# Designing a minibinder for a CDI immunity protein

The site on this CDI immunity protein domain-containing protein from Bacillales mixes oily side chains, charged groups and exposed loop backbone. A binder has to cover the nonpolar surface while giving polar groups partners to replace the water they lose. All structures and binding effects here are computed estimates that only experiments could confirm.

Target sequence: MRSKLQEKDLLEQIHFPVIAFFNTVPSSNFMRTVEQMSVGIGTGINAVDCSFPDDVEEDEEKFDGVRFSVHDEEVILNYVTFYYYLNLACKNYVDAFPDDRNELENYLSSIRKRYLH

Starting binder, 94 residues: PSEEEREEAIERLEELEEEIEEAAENAEEDPNADEELLDILEEIKEAVKDFPDVAEFADAAYMIIAYMLDKGTDLEKVFDVAKLLLSEMIESLR

The binder's helix 3 lies across target Phe16, Ile19, Ala20 and Thr24, while helix 4 reaches target Ile45, Asn46 and His71. Every swap is made in the binder, and each variant is compared with the template, meaning the best design so far.

## Helix 3 and its surroundings

Is the variant with p.Asp53Asn and p.Tyr67Phe predicted to bind less well than the template? Yes, far less well. In the template, Asp53 rests on target Pro26 and hydrogen-bonds to target Ser28, while Tyr67 lies against target Phe16. The swaps remove a charge and a hydroxyl, and no reliable binding pose emerges. Either swap, or both, could be responsible.

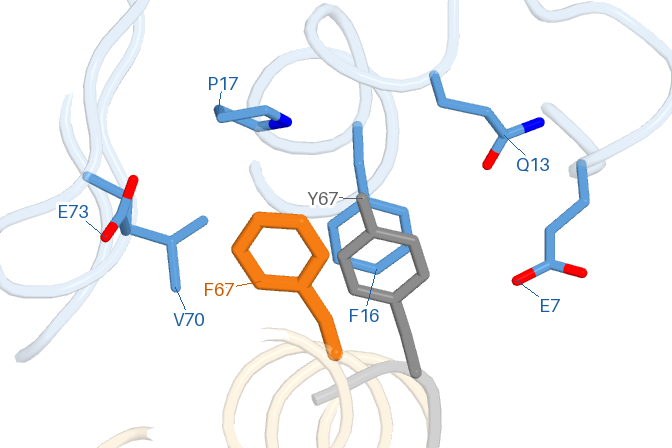
The p.Tyr67Phe site near target Gln13, Phe16 and Glu73, with the old side chain gray, the new one orange and target residues blue. In every panel, a dashed line is a polar contact in that particular model; the text goes by what most predictions agree on, which may be fewer bonds.

Is any binding penalty expected from p.Leu84Ile? None, and no bonus either. Leucine at this helix 4 position touches target Asn46, and isoleucine touches target Ala47 as well. The spot seems to accept either nonpolar shape, and the template keeps Leu84.

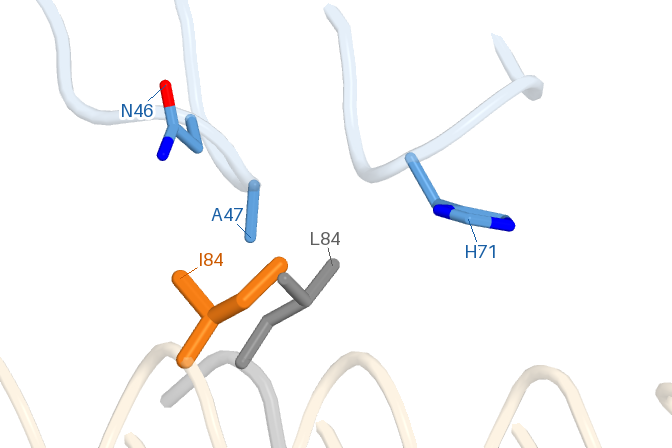
The p.Leu84Ile swap with target Asn46, Ala47 and His71.

Is modelled binding stronger or weaker with p.Asn26Arg and p.Lys71Arg? Neither; it is about equal. Binder position 26, in helix 1, has no lasting contact before or after. Lys71 in helix 3 forms a salt bridge with target Glu73, whereas arginine only grazes that residue and target Gln13. The bridge may be worth little, as exposed ion pairs often are. Neither swap is kept.

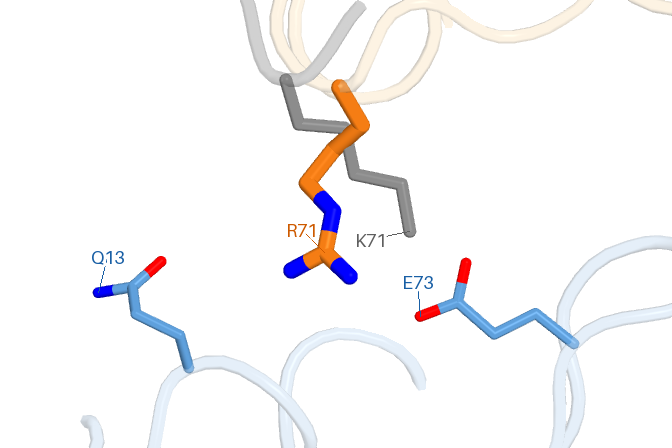
The p.Lys71Arg swap with target Gln13 and Glu73.

How does predicted affinity change with p.Glu56Thr? It falls. Glu56 in helix 3 forms a salt bridge with target Lys4 and hydrogen-bonds to both the backbone and side chain of target Ser27. Threonine, shorter and uncharged, trades these for contacts with target Met1 and Ser3. Salt bridges to target Asp72 and Glu73 also disappear, so the cost may extend across the interface. Glu56 stays.

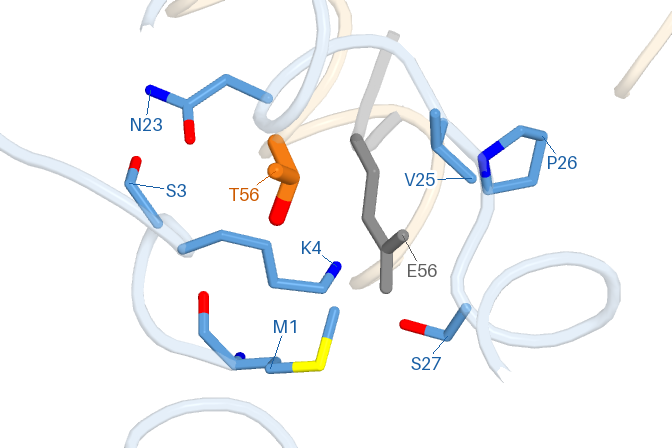
The p.Glu56Thr swap with target Met1, Ser3, Lys4 and Ser27.

Is pairing p.Asp53Leu with p.Tyr67Arg predicted to harm or help the complex? It is very harmful. Leucine's side chain cannot hydrogen-bond to target Ser28, and arginine puts a charge where an aromatic ring meets target Phe16. The variant has no dependable pose, and again the two swaps cannot be judged separately.

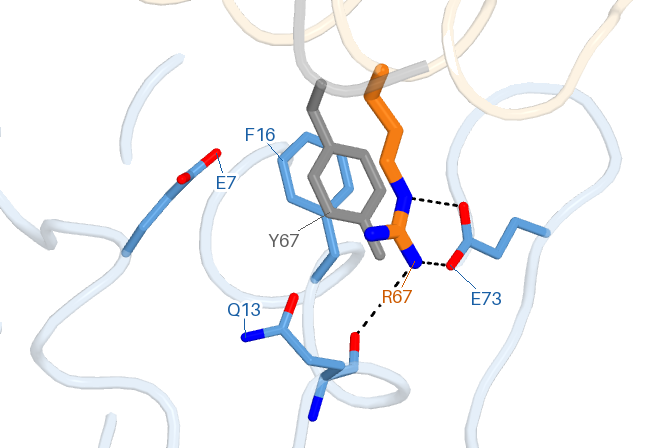
The p.Tyr67Arg site with target Glu7, Gln13, Phe16 and Glu73.

## The target's Asn46 loop and the helices beside it

Is the p.Glu88Asp variant predicted to bind less well than the template? No, it binds better. Glu88 in helix 4 simply leans on target Ile45. Aspartate, one carbon shorter, keeps that contact and hydrogen-bonds to the side chain of target Asn46 and the backbone of target Asn46 and Ala47. The shorter reach probably places the carboxylate where the loop can use it. Elsewhere, binder Tyr67 gains a hydrogen bond to target Gln13, and binder Lys77 replaces Lys71 as the partner of target Glu73. This variant becomes the template.

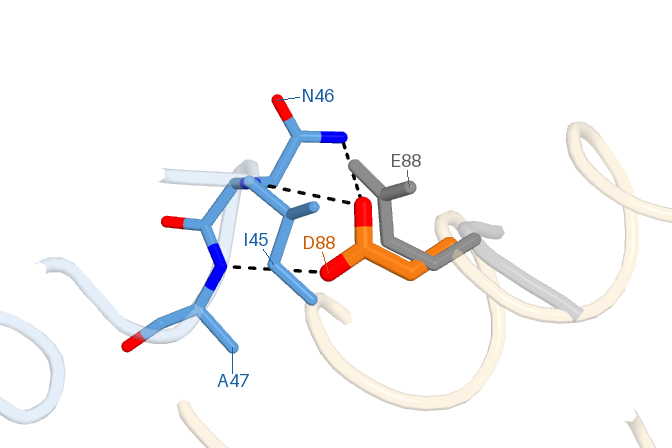
The p.Glu88Asp swap with target Ile45, Asn46 and Ala47.

Is any binding penalty expected from p.Arg6Ala with p.Phe57Ile? None; the pair brings a bonus. Binder position 6, in helix 1, has no persistent target contact either way. Phe57 in helix 3 covers target Thr24 and Ile45, while isoleucine only brushes target Thr24, so direct contacts do not explain the gain. The smaller residue may let the helices settle differently, since binder Asp53 gains a hydrogen bond to the backbone of target Ser28 and binder Ser87 gains one to target Asn46. Both swaps are carried forward.

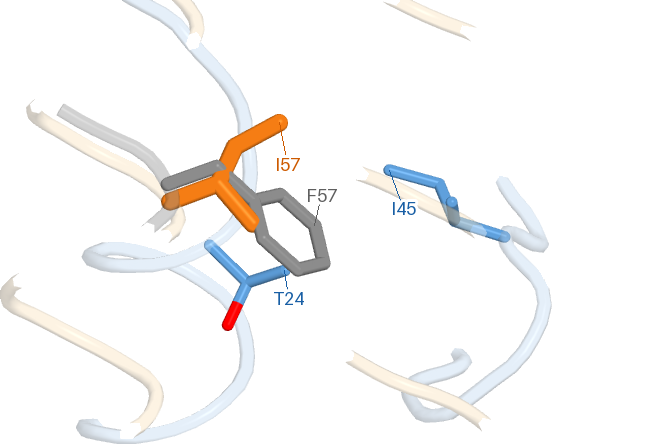
The p.Phe57Ile swap with target Thr24 and Ile45.

Is modelled binding stronger or weaker with p.Ile57Gln and p.Glu91His? Weaker. Gln57 rests on target Pro26 instead of skimming target Thr24, and His91 in helix 4 loses glutamate's faint contact with target Asn46. A polar amide may suit the proline's nonpolar ring poorly, but either swap could carry the cost. Both are dropped.

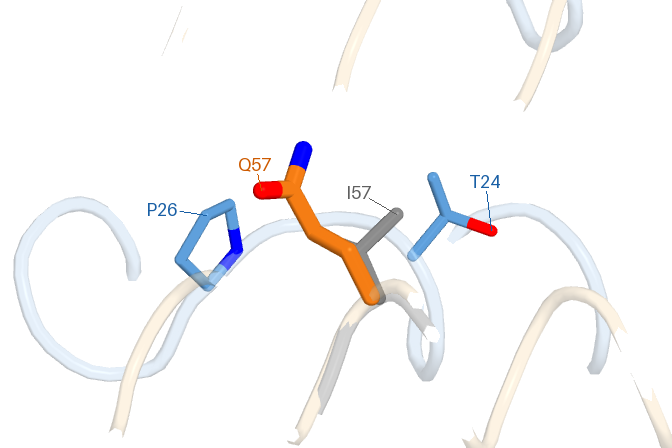
The p.Ile57Gln swap with target Thr24 and Pro26.

What happens to predicted affinity with p.Ile64Thr? It falls sharply. Ile64 in helix 3 spans target Phe16 and Ala20. Threonine reaches only the phenylalanine, and neighboring Met63 on the binder loses target Ile19. A smaller side chain bearing a hydroxyl probably fills this oily patch poorly, so Ile64 stays.

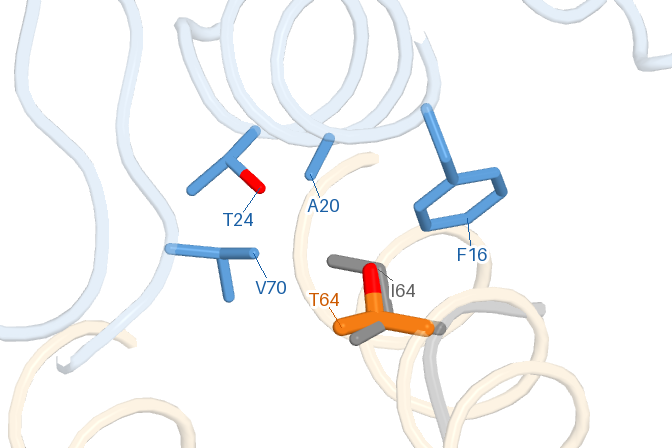
The p.Ile64Thr swap with target Phe16, Ala20 and Thr24.

Is p.Glu56Leu predicted to harm or help the complex? It is harmful. Leucine keeps glutamate's contact with target Met1 but gives up the salt bridge to target Lys4 and the hydrogen bonds to target Ser27. Binder Asp53 also shifts a hydrogen bond from target Ser28 to Ser27. Together with the threonine result, this suggests that position 56 needs glutamate's charge and reach, and the template retains it.

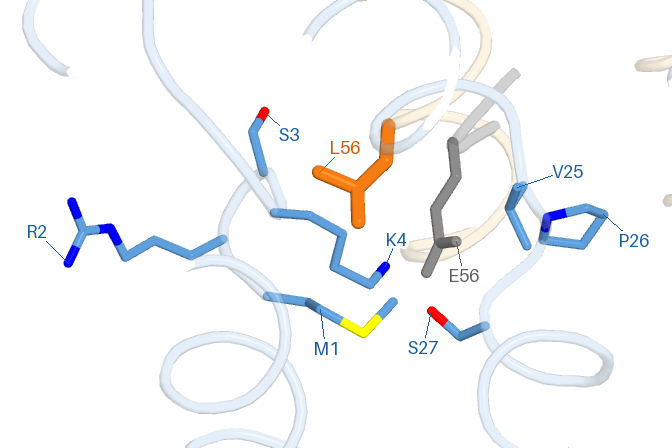
The p.Glu56Leu swap with target Met1, Lys4 and Ser27.

Is the variant with p.Asp53Leu and p.Asp88Thr predicted to bind less well than the template? Yes, by a wide margin. The template's Asp53 hydrogen-bonds to target Ser28, and its Asp88 to target Asn46. With both carboxylates gone, no trustworthy pose is found. Every variant lacking Asp53 has fared this way, although each also carries a second swap.

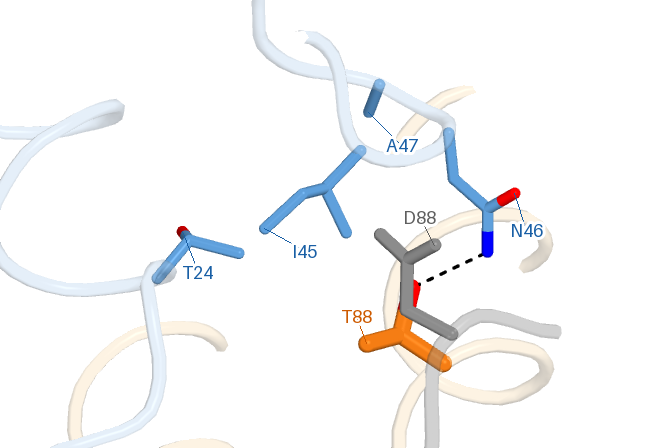
The p.Asp88Thr site with target Thr24, Ile45, Asn46 and Ala47.

## Around target His71 and Glu73

Is any binding penalty expected from p.Asp80Glu with p.Ser92Gln? No, there is a bonus. Both swaps lengthen side chains in helix 4. Asp80 hardly reaches target His71, but glutamate hydrogen-bonds to it. Ser92 has no regular contact, while glutamine lightly touches target Pro26, Ser28 and Asn29. Extra reach plausibly outweighs the lost bond between binder Ser87 and target Asn46, though neither swap can claim the gain alone. Both enter the template.

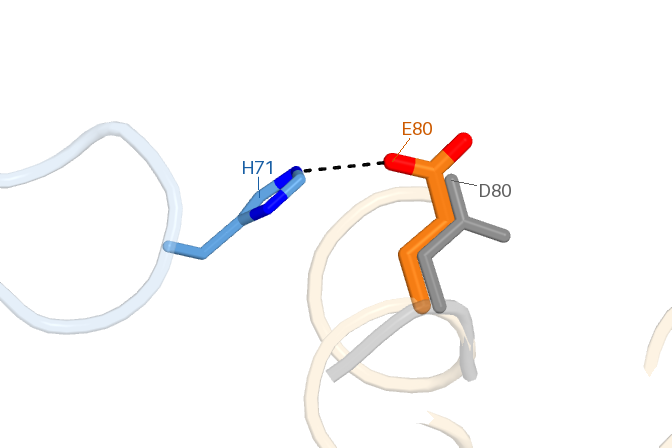
The p.Asp80Glu swap with target His71.

Is modelled binding stronger or weaker with p.Met68Tyr? Stronger. Met68 in helix 3 makes no sustained contact, whereas tyrosine lays its ring against target Phe16 and hydrogen-bonds to target Glu73. A ring tipped with a hydroxyl seems well suited to this border between oily and charged surface. Binder Val81 also gains contact with target Val70, and binder Glu80 now rests on target His71 without its hydrogen bond. Tyr68 joins the template.

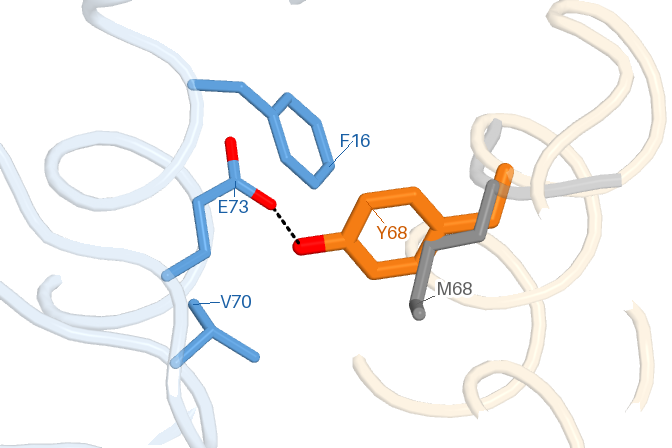
The p.Met68Tyr swap with target Phe16, Val70 and Glu73.

## Across helices 3 and 4

How does predicted affinity respond to p.Glu56Lys with p.Asp88Glu? It drops steeply. The binder adopts a different pose, with Lys56 just grazing target His117 and Glu88 meeting target Tyr83 and Arg112. The original bonds to target Lys4, Ser27 and the Asn46 loop are gone. Repulsion between binder Lys56 and target Lys4 is a plausible cause, but the swap at 88 also undoes an earlier gain. Neither is kept.

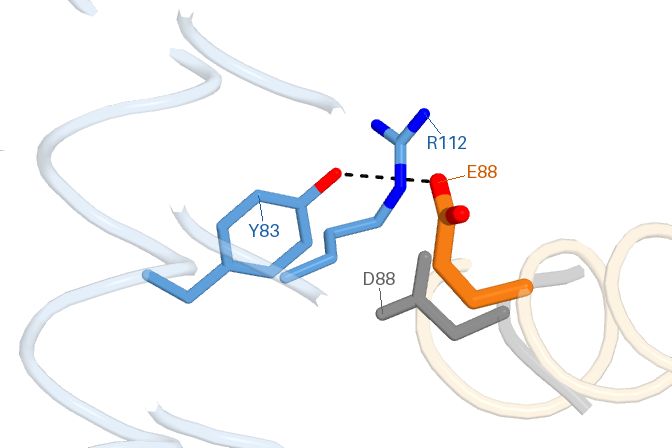
The p.Asp88Glu swap with target Tyr83 and Arg112, the old binder laid onto the new pose.

Are p.Ala60Gln and p.Asp88Phe together predicted to harm or help the complex? They are very harmful. The pose changes here too. Ala60 in helix 3 sits against target Asn23, but glutamine finds no stable contact, and Phe88 lands on target Arg112 and Leu116, away from the loop. Crowding at 60 or lost hydrogen bonds at 88 could be responsible, and the template is unchanged.

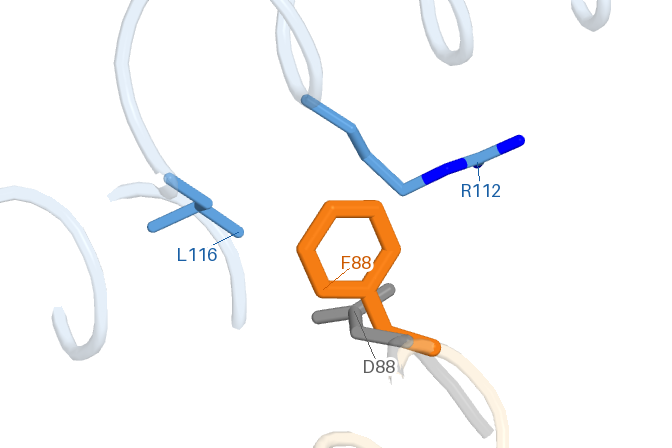
The p.Asp88Phe swap with target Arg112 and Leu116, the old binder laid onto the new pose.

Is the p.Tyr68Lys variant predicted to bind less well than the template? No, about as well. Lysine gives up the ring's contact with target Phe16, but lies along target Val70 and forms a salt bridge with target Glu73. Neighboring contacts rearrange, and binder Tyr67 loses its bond to target Gln13. Tyrosine and lysine each combine nonpolar contact with a partner for target Glu73, which may explain the tie. Tyr68 stays.

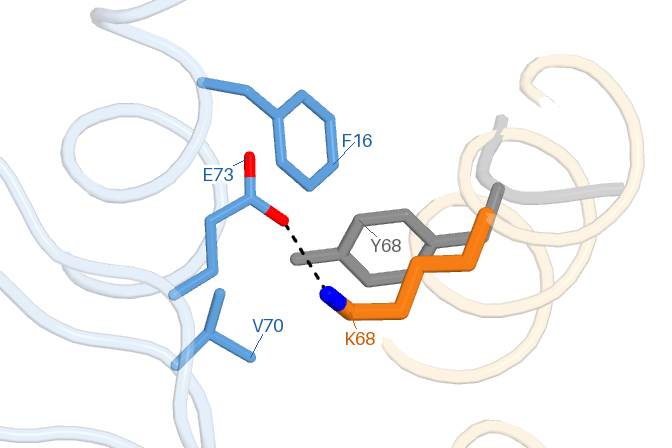
The p.Tyr68Lys swap with target Phe16, Val70 and Glu73.

Is any binding penalty expected from p.Asp88Phe alone? None, but no bonus either. Aspartate's hydrogen bonds to the loop disappear, while the ring spreads over target Thr24, Pro26, Ile45 and Asn46, and the backbone of binder Leu84 bonds to target Asn46. Broader packing apparently compensates. This points to p.Ala60Gln, alone or in combination, as the cause of the earlier pair's large loss. The template keeps Asp88.

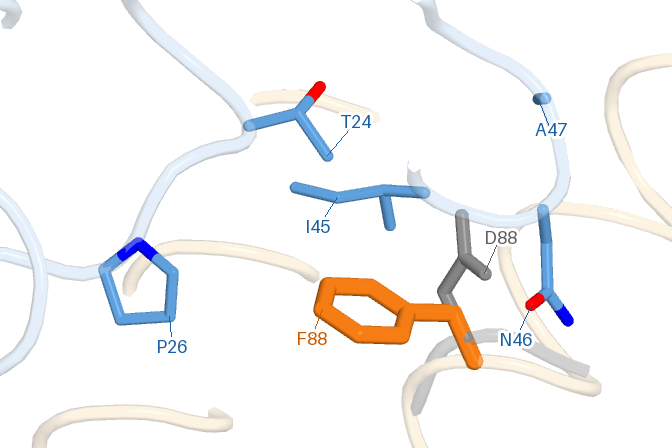
The p.Asp88Phe swap with target Thr24, Pro26, Ile45, Asn46 and Ala47.

## What this target wants

The best design carries p.Arg6Ala, p.Phe57Ile, p.Met68Tyr, p.Asp80Glu, p.Glu88Asp and p.Ser92Gln. It is predicted to bind far better than the starting binder, and its interface is modelled with confidence.

Final sequence: PSEEEAEEAIERLEELEEEIEEAAENAEEDPNADEELLDILEEIKEAVKDFPDVAEIADAAYMIIAYYLDKGTDLEKVFEVAKLLLSDMIEQLR

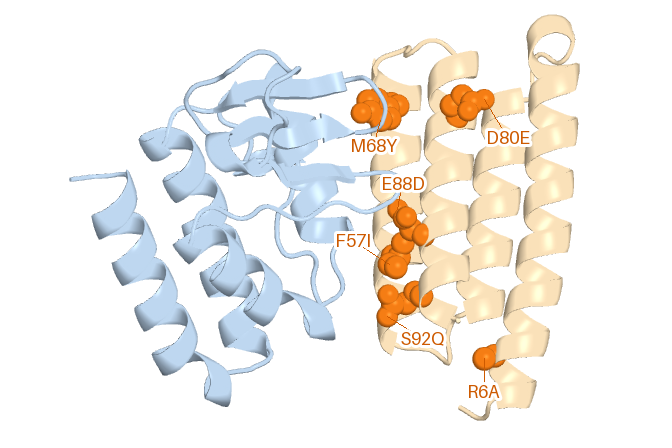
The final complex, with the target pale blue, the binder pale orange and side chains that differ from the start as orange spheres.

The predictions favor a nonpolar center, with binder Met63, Ile64 and Tyr67 covering the patch around target Phe16. Beside it, they favor glutamate at binder position 56 for target Lys4 and Ser27, and tyrosine or lysine at 68 to reach target Glu73. At the target's Asn46 loop, binder position 88 does better with aspartate than glutamate, and phenylalanine matches aspartate through packing. Leucine and isoleucine serve equally at binder position 84.

On evidence from paired swaps only, the predictions also favor binder Asp53 near target Ser28, a small Ala60 against target Asn23, Ile57 near target Pro26 and Glu80 beside target His71. They argue against removing the charge at binder position 56, putting a small polar residue at 64 and, less certainly, adding bulk at 60.